The target is a stretch of outer dynein arm docking complex subunit 4, a vertebrate protein that helps anchor dynein motors in cilia. The binder is an antibody Fv, and the site it faces is mostly helical, with a short connecting loop.

Target sequence: MSDPEGETLRSTFPSYMAEGERLYLCGEFSKAAQSFSNALYLQDGDKNCLVARSKCFLKMGDLERSLKDAEASLQSDPAFCKVIA

Starting antibody: VH: DVQLQESGPSLVKPSQTLSLTCSVTGDSITIFFYSWIRKFPGNRLEYMGYVYFDGDTDYNPSLKSRISITRDTSKNQYYLDLNSVTTEDTATYYCANLGLSYWGQGTLVTVSA VL: DIVLTQSPATLSVTPGNSVSLSCRASQSIGNALHWYQQKSHESPRLLIKYASQRASGIPSRFRGRGRGTRFRLSINSVETEDFGMYFCQQIYRLPVTFGGGTKLEIK

Numbering runs sequentially along each chain. The target site combines hydrophobic residues (V51, L58, L63, L67, A70, L74) with charged ones (K55, K59, E64, E71), and G61 and D62 form the loop. All structures and outcomes here are computed predictions, not measurements.

## Mutant 1: heavy-chain D56Q, light-chain A32R

In the starting design, our running best, heavy-chain D56 forms salt bridges with target K55 and K59, and light-chain A32 rests against target E64.

With these replacements, binding is predicted to weaken sharply, and no reliable pose emerges. Glutamine gives up the charge that suits the lysines, and arginine may crowd the alanine's space. Either could be responsible.

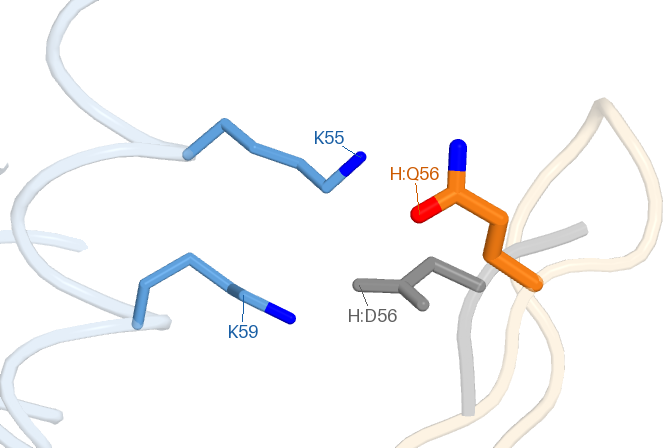
Heavy-chain D56Q overlaid on the earlier pose near target K55 and K59, with the old side chain gray, the new one orange and target residues blue. Only one of the repeated predictions is pictured each time, with dashes for its possible hydrogen bonds; the description keeps to bonds found in a majority of the models.

## Mutant 2: heavy-chain Y50K, light-chain Y50Q

Heavy-chain Y50 lies against target L58, while light-chain Y50 grazes target L67, K68 and E71.

The prediction classes this mutant as strongly affinity-reducing, with no dependable placement. Lysine is plausibly a poor partner for a leucine flanked by other lysines, though both rings go at once.

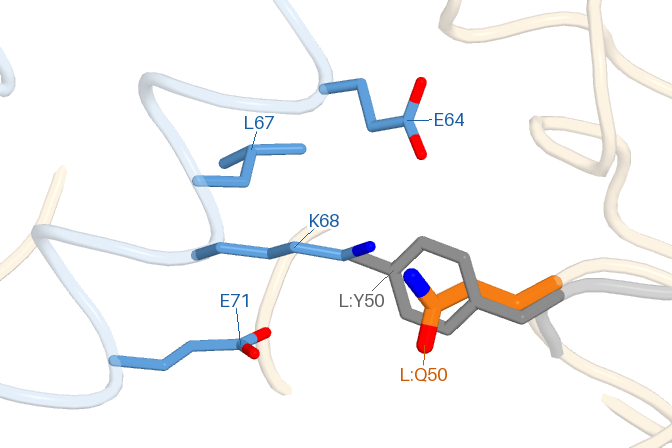
Light-chain Y50Q overlaid on the earlier pose near target E64, L67, K68 and E71.

## Mutant 3: heavy-chain S28F/F32I/D56R

S28 has no lasting target contact, F32 touches target V51, A70 and C81, and D56 pairs with target K55 and K59.

Following these replacements, the modelled complex is far less stable and its geometry uncertain. Arginine at 56 would face like charges, a likely penalty that cannot be separated from the other changes.

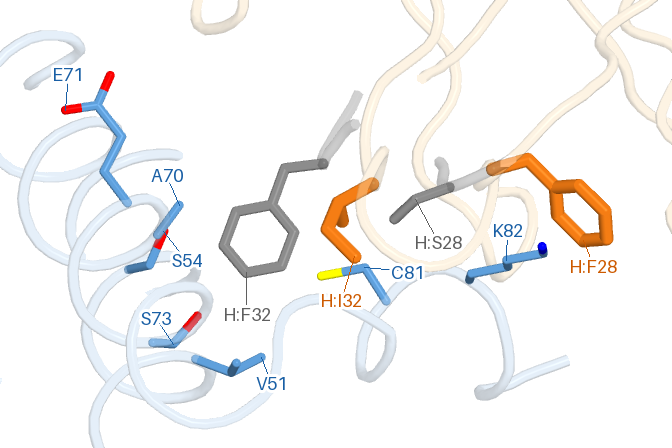
Heavy-chain F32I and S28F overlaid on the earlier pose near target V51, A70 and C81.

## Mutant 4: heavy-chain F53L, light-chain L94Y

Heavy-chain F53 contacts target V51 and I84. Light-chain L94 nestles against target G61 and L63, making a backbone hydrogen bond to G61.

This variant shows a large loss in predicted affinity and no trustworthy pose. Tyrosine may be too bulky beside the target loop, or leucine may cover V51 less well than a ring.

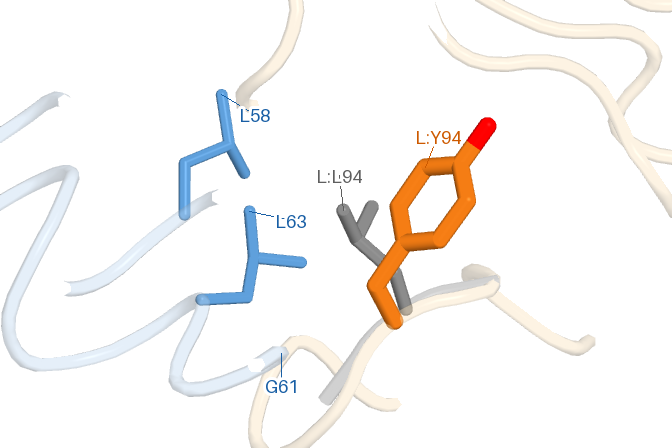
Light-chain L94Y near target L58, G61 and L63.

## Mutant 5: heavy-chain L100E, light-chain Y50W

Heavy-chain L100 makes no consistent target contact, and light-chain Y50 only brushes target L67, K68 and E71.

With this pair introduced, binding is expected to weaken. The tryptophan settles against target E64, L67 and K68, the glutamate grazes target L74, and light-chain Y92 gains packing with E64. Meanwhile, heavy-chain T30 and D56 lose packing with target L74 and K55, respectively. The gains on one side apparently fail to cover the costs elsewhere.

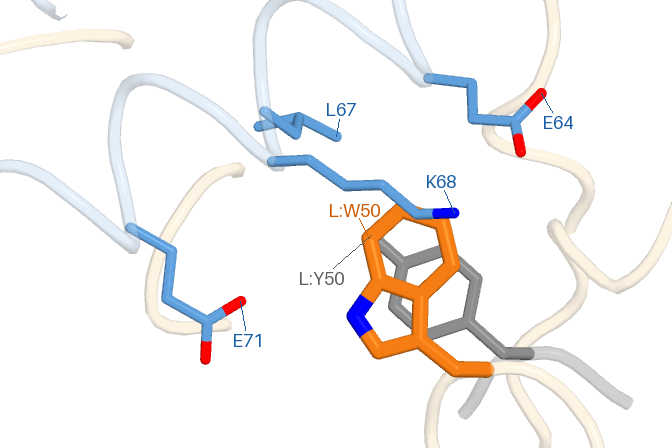
Light-chain Y50W near target E64, L67, K68 and E71.

## Mutant 6: heavy-chain D54Y, light-chain L94F

Heavy-chain D54 forms a salt bridge with target K55, and light-chain L94 sits against target G61 and L63.

The computed verdict is strongly affinity-reducing, without a reliable pose. This echoes the aromatic replacement at light-chain 94 in mutant 4, but losing the acid at heavy-chain 54 could explain it equally well.

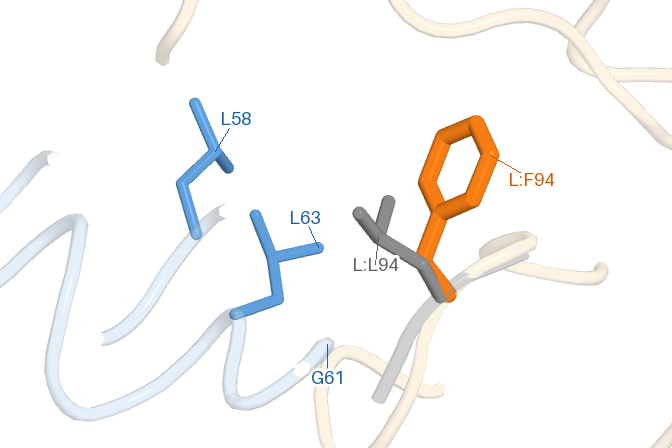
Light-chain L94F overlaid on the earlier pose near target L58, G61 and L63.

## Mutant 7: heavy-chain Y52L/F53Y, light-chain N31S

Heavy-chain Y52 leans on target K55 and L58, and F53 on target V51 and I84. Light-chain N31 grazes target E64.

After these replacements, the modelled complex is more stable, and this becomes the running best. L52 keeps L58, Y53 adds K55 to its contacts, and S31 has no steady partner. Heavy-chain D56 loses K55 but keeps K59. Trimming residue 52 may make room for the neighbouring ring, though no replacement is tested alone.

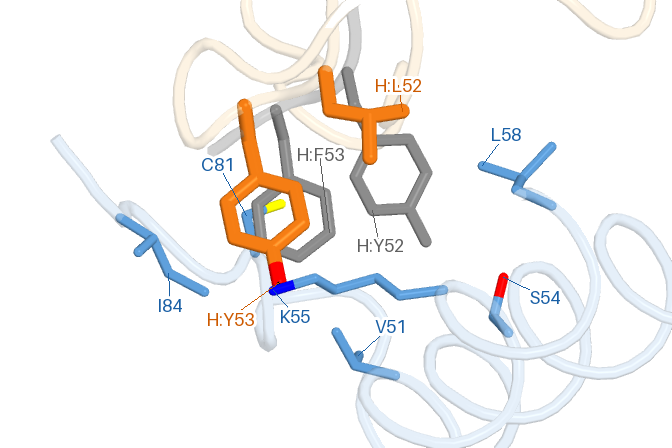
Heavy-chain Y52L and F53Y near target V51, K55, L58 and I84.

## Mutant 8: heavy-chain G99K, light-chain R93W

Heavy-chain G99 lightly touches target L67. Light-chain R93 lies against target G61 and hydrogen-bonds to the backbone of target M60.

This variant loses predicted affinity and adopts a different pose. K99 hydrogen-bonds to the backbone of target L40 and Q43, while W93 meets target P14, S15 and Y16, hydrogen-bonding to Y16. The relocation suggests that the original site accommodates the pair poorly.

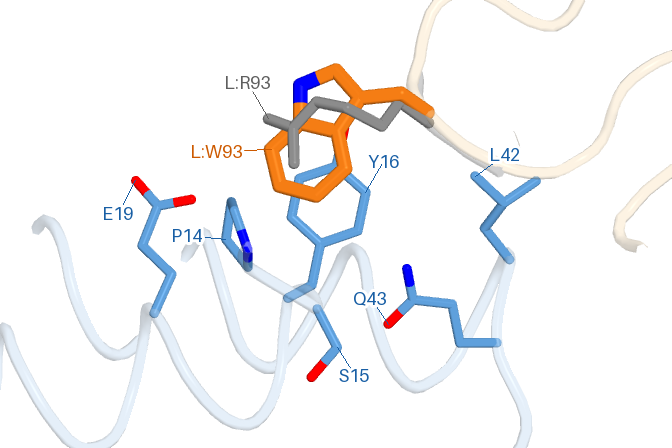
Light-chain R93W near target P14, S15 and Y16, with the old binder overlaid on the new pose.

## Mutant 9: heavy-chain T30L, light-chain Y50I/R93S

In the running best, heavy-chain T30 skims target L74, light-chain Y50 contacts target K68, and light-chain R93 holds target M60 and G61.

If these replacements are made, binding is predicted to weaken greatly. L30 and S93 manage only glancing contacts, and I50 has no steady one. Light-chain I91 and L94 also lose packing with target L63 and G61, respectively. Serine is probably too short to replace arginine's hydrogen bond, which may loosen the whole loop.

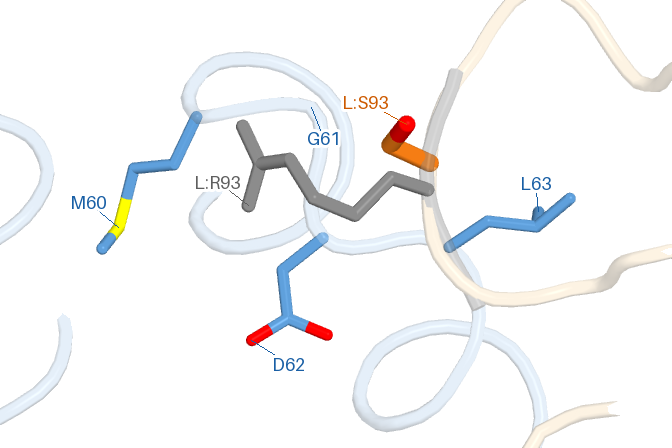
Light-chain R93S near target M60, G61, D62 and L63.

## Mutant 10: heavy-chain F32H/L52S

F32 now touches target V51, and L52 touches target L58.

The prediction ranks this mutant as strongly affinity-reducing. H32 meets target V83 instead, and S52 has no stable contact. Packing is also lost between heavy-chain F33 and target L67, light-chain Y50 and target K68, and light-chain R93 and target G61. Both replacements add polarity at a hydrophobic surface, a likely cause.

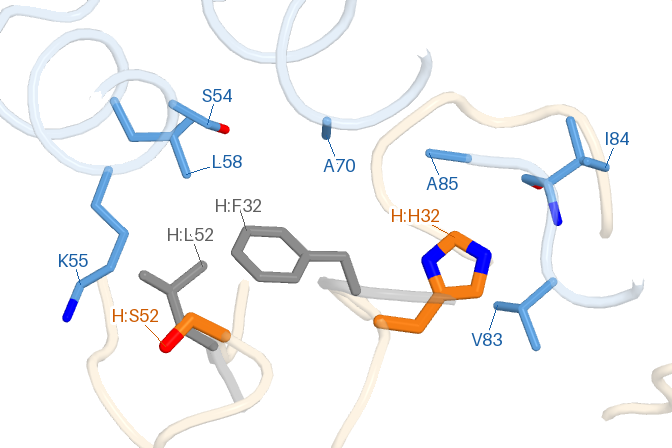
Heavy-chain F32H and L52S near target L58, A70 and V83.

## Mutant 11: heavy-chain F33I/L98I, light-chain R93S

Heavy-chain F33 spans target L58, L67 and A70, and L98 contacts target L63. Light-chain R93 engages target M60 and G61.

Following these replacements, the computed complex is much less stable and has no convincing pose. As in mutant 9, arginine's hydrogen bond is a suspect, although either isoleucine could also fit badly.

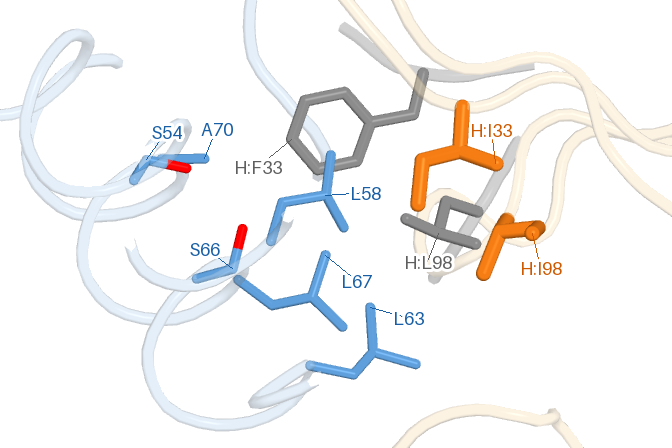
Heavy-chain F33I and L98I near target L58, L63, L67 and A70.

## Mutant 12: heavy-chain F33I/Y102I

F33 covers target L58, L67 and A70, whereas Y102 has no regular target contact.

This variant gains predicted affinity and becomes the running best. I33 retains only L58, I102 stays off the interface, and light-chain Y92 picks up packing with target E64. The contacts do not readily explain the gain. They do show that position 33 can take isoleucine, shifting suspicion in mutant 11 toward the other replacements.

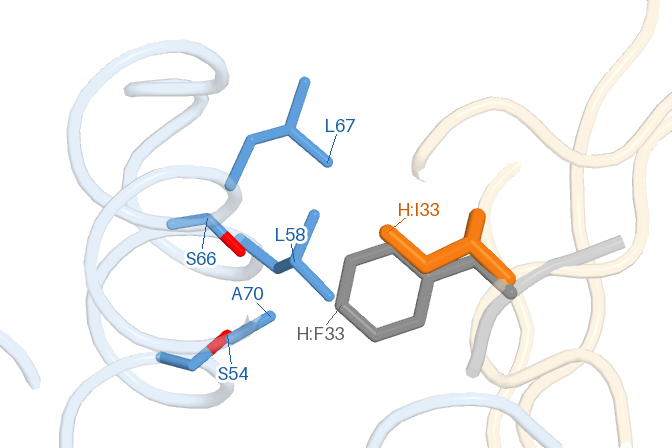
Heavy-chain F33I near target L58, L67 and A70.

## Mutant 13: heavy-chain F32Y/Y50I

Here F32 lies against target K82 and V83, and Y50 against target L58.

With both replaced, binding is expected to weaken. The pose shifts, Y32 moves to target L74, and I50 keeps L58. Packing with target E64 passes from light-chain Y92 to I91. The added hydroxyl or the missing ring could be responsible, but the contacts leave this open.

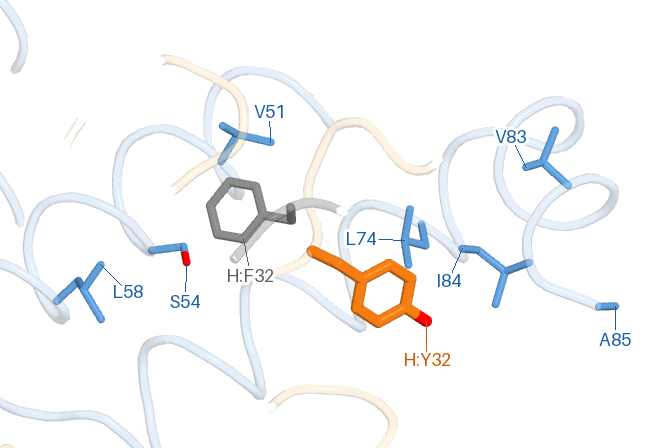
Heavy-chain F32Y near target V51, L74 and V83.

## Mutant 14: heavy-chain L52A, light-chain I91A

Heavy-chain L52 contacts target L58. Light-chain I91 touches target L63 and makes a backbone hydrogen bond with target E64.

This mutant is predicted to be affinity-enhancing and becomes the running best. A52 only grazes L58, and A91 keeps just the backbone bond. The pose shifts: heavy-chain F32 gains target E71 and L74, heavy-chain Y53 hydrogen-bonds to target S54, and light-chain Y92 loses its packing with E64. Smaller side chains may let the antibody seat better. Serine at 52 is also small, so polarity or the accompanying F32H may explain mutant 10.

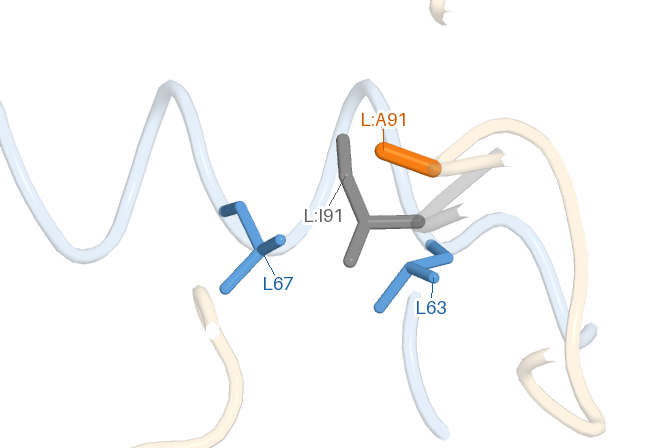
Light-chain I91A near target L63 and L67.

## Mutant 15: heavy-chain D54P/D56N/L98I

D54 and D56 form salt bridges with target K55 and K59, respectively, and L98 rests against target L63 and L67.

After these replacements, the modelled complex is far less stable, with no reliable pose. Losing both acids is a plausible cause. Proline may also strain the loop, and L98I recurs from mutant 11.

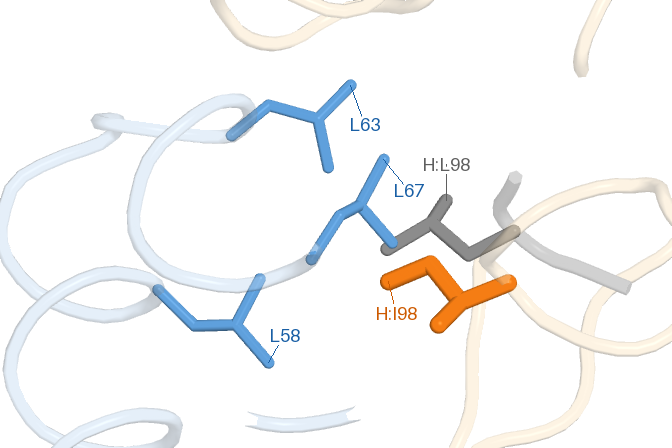
Heavy-chain L98I near target L58, L63 and L67.

## What this target wants

Mutant 14 is the overall best, carrying heavy-chain F33I/Y52A/F53Y/Y102I and light-chain N31S/I91A. It is predicted to bind far better than the start, with a confidently modelled interface.

Final antibody: VH: DVQLQESGPSLVKPSQTLSLTCSVTGDSITIFIYSWIRKFPGNRLEYMGYVAYDGDTDYNPSLKSRISITRDTSKNQYYLDLNSVTTEDTATYYCANLGLSIWGQGTLVTVSA VL: DIVLTQSPATLSVTPGNSVSLSCRASQSIGSALHWYQQKSHESPRLLIKYASQRASGIPSRFRGRGRGTRFRLSINSVETEDFGMYFCQQAYRLPVTFGGGTKLEIK

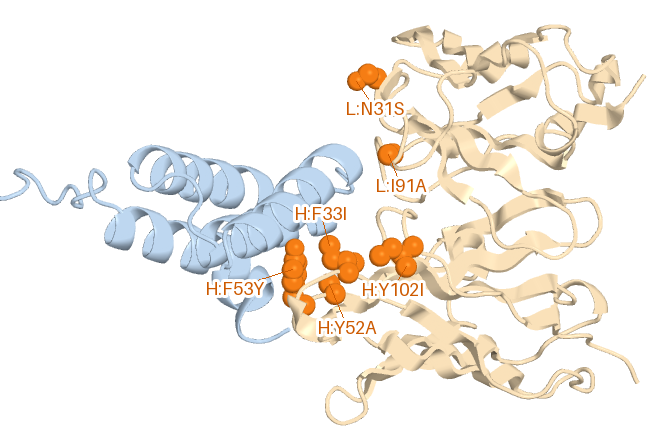
The final complex, with the target pale blue, the binder pale orange and side chains that differ from the start as orange spheres.

The predictions favor a heavy chain that covers the target helices with nonpolar and aromatic side chains: I31 and F32 at target L74, I33 and Y50 at target L58, and L98 at target L63 and L67. Heavy-chain Y53 adds a ring at target V51 and K55 and a hydrogen bond to target S54. Acids at heavy-chain 54 and 56 complement target K55 and K59.

On the light chain, they favor backbone hydrogen bonds from residues 91, 92 and 94 to target G61, L63 and E64, with R93 reaching the backbone of target M60. Small, nonpolar side chains suit light-chain 91 and heavy-chain 52.

The predictions argue against removing either acid, replacing heavy-chain F32 or L98, replacing Y50 on either chain or light-chain R93, and putting a ring at light-chain 94. Every mutant combines replacements, so these preferences remain inferences about individual positions.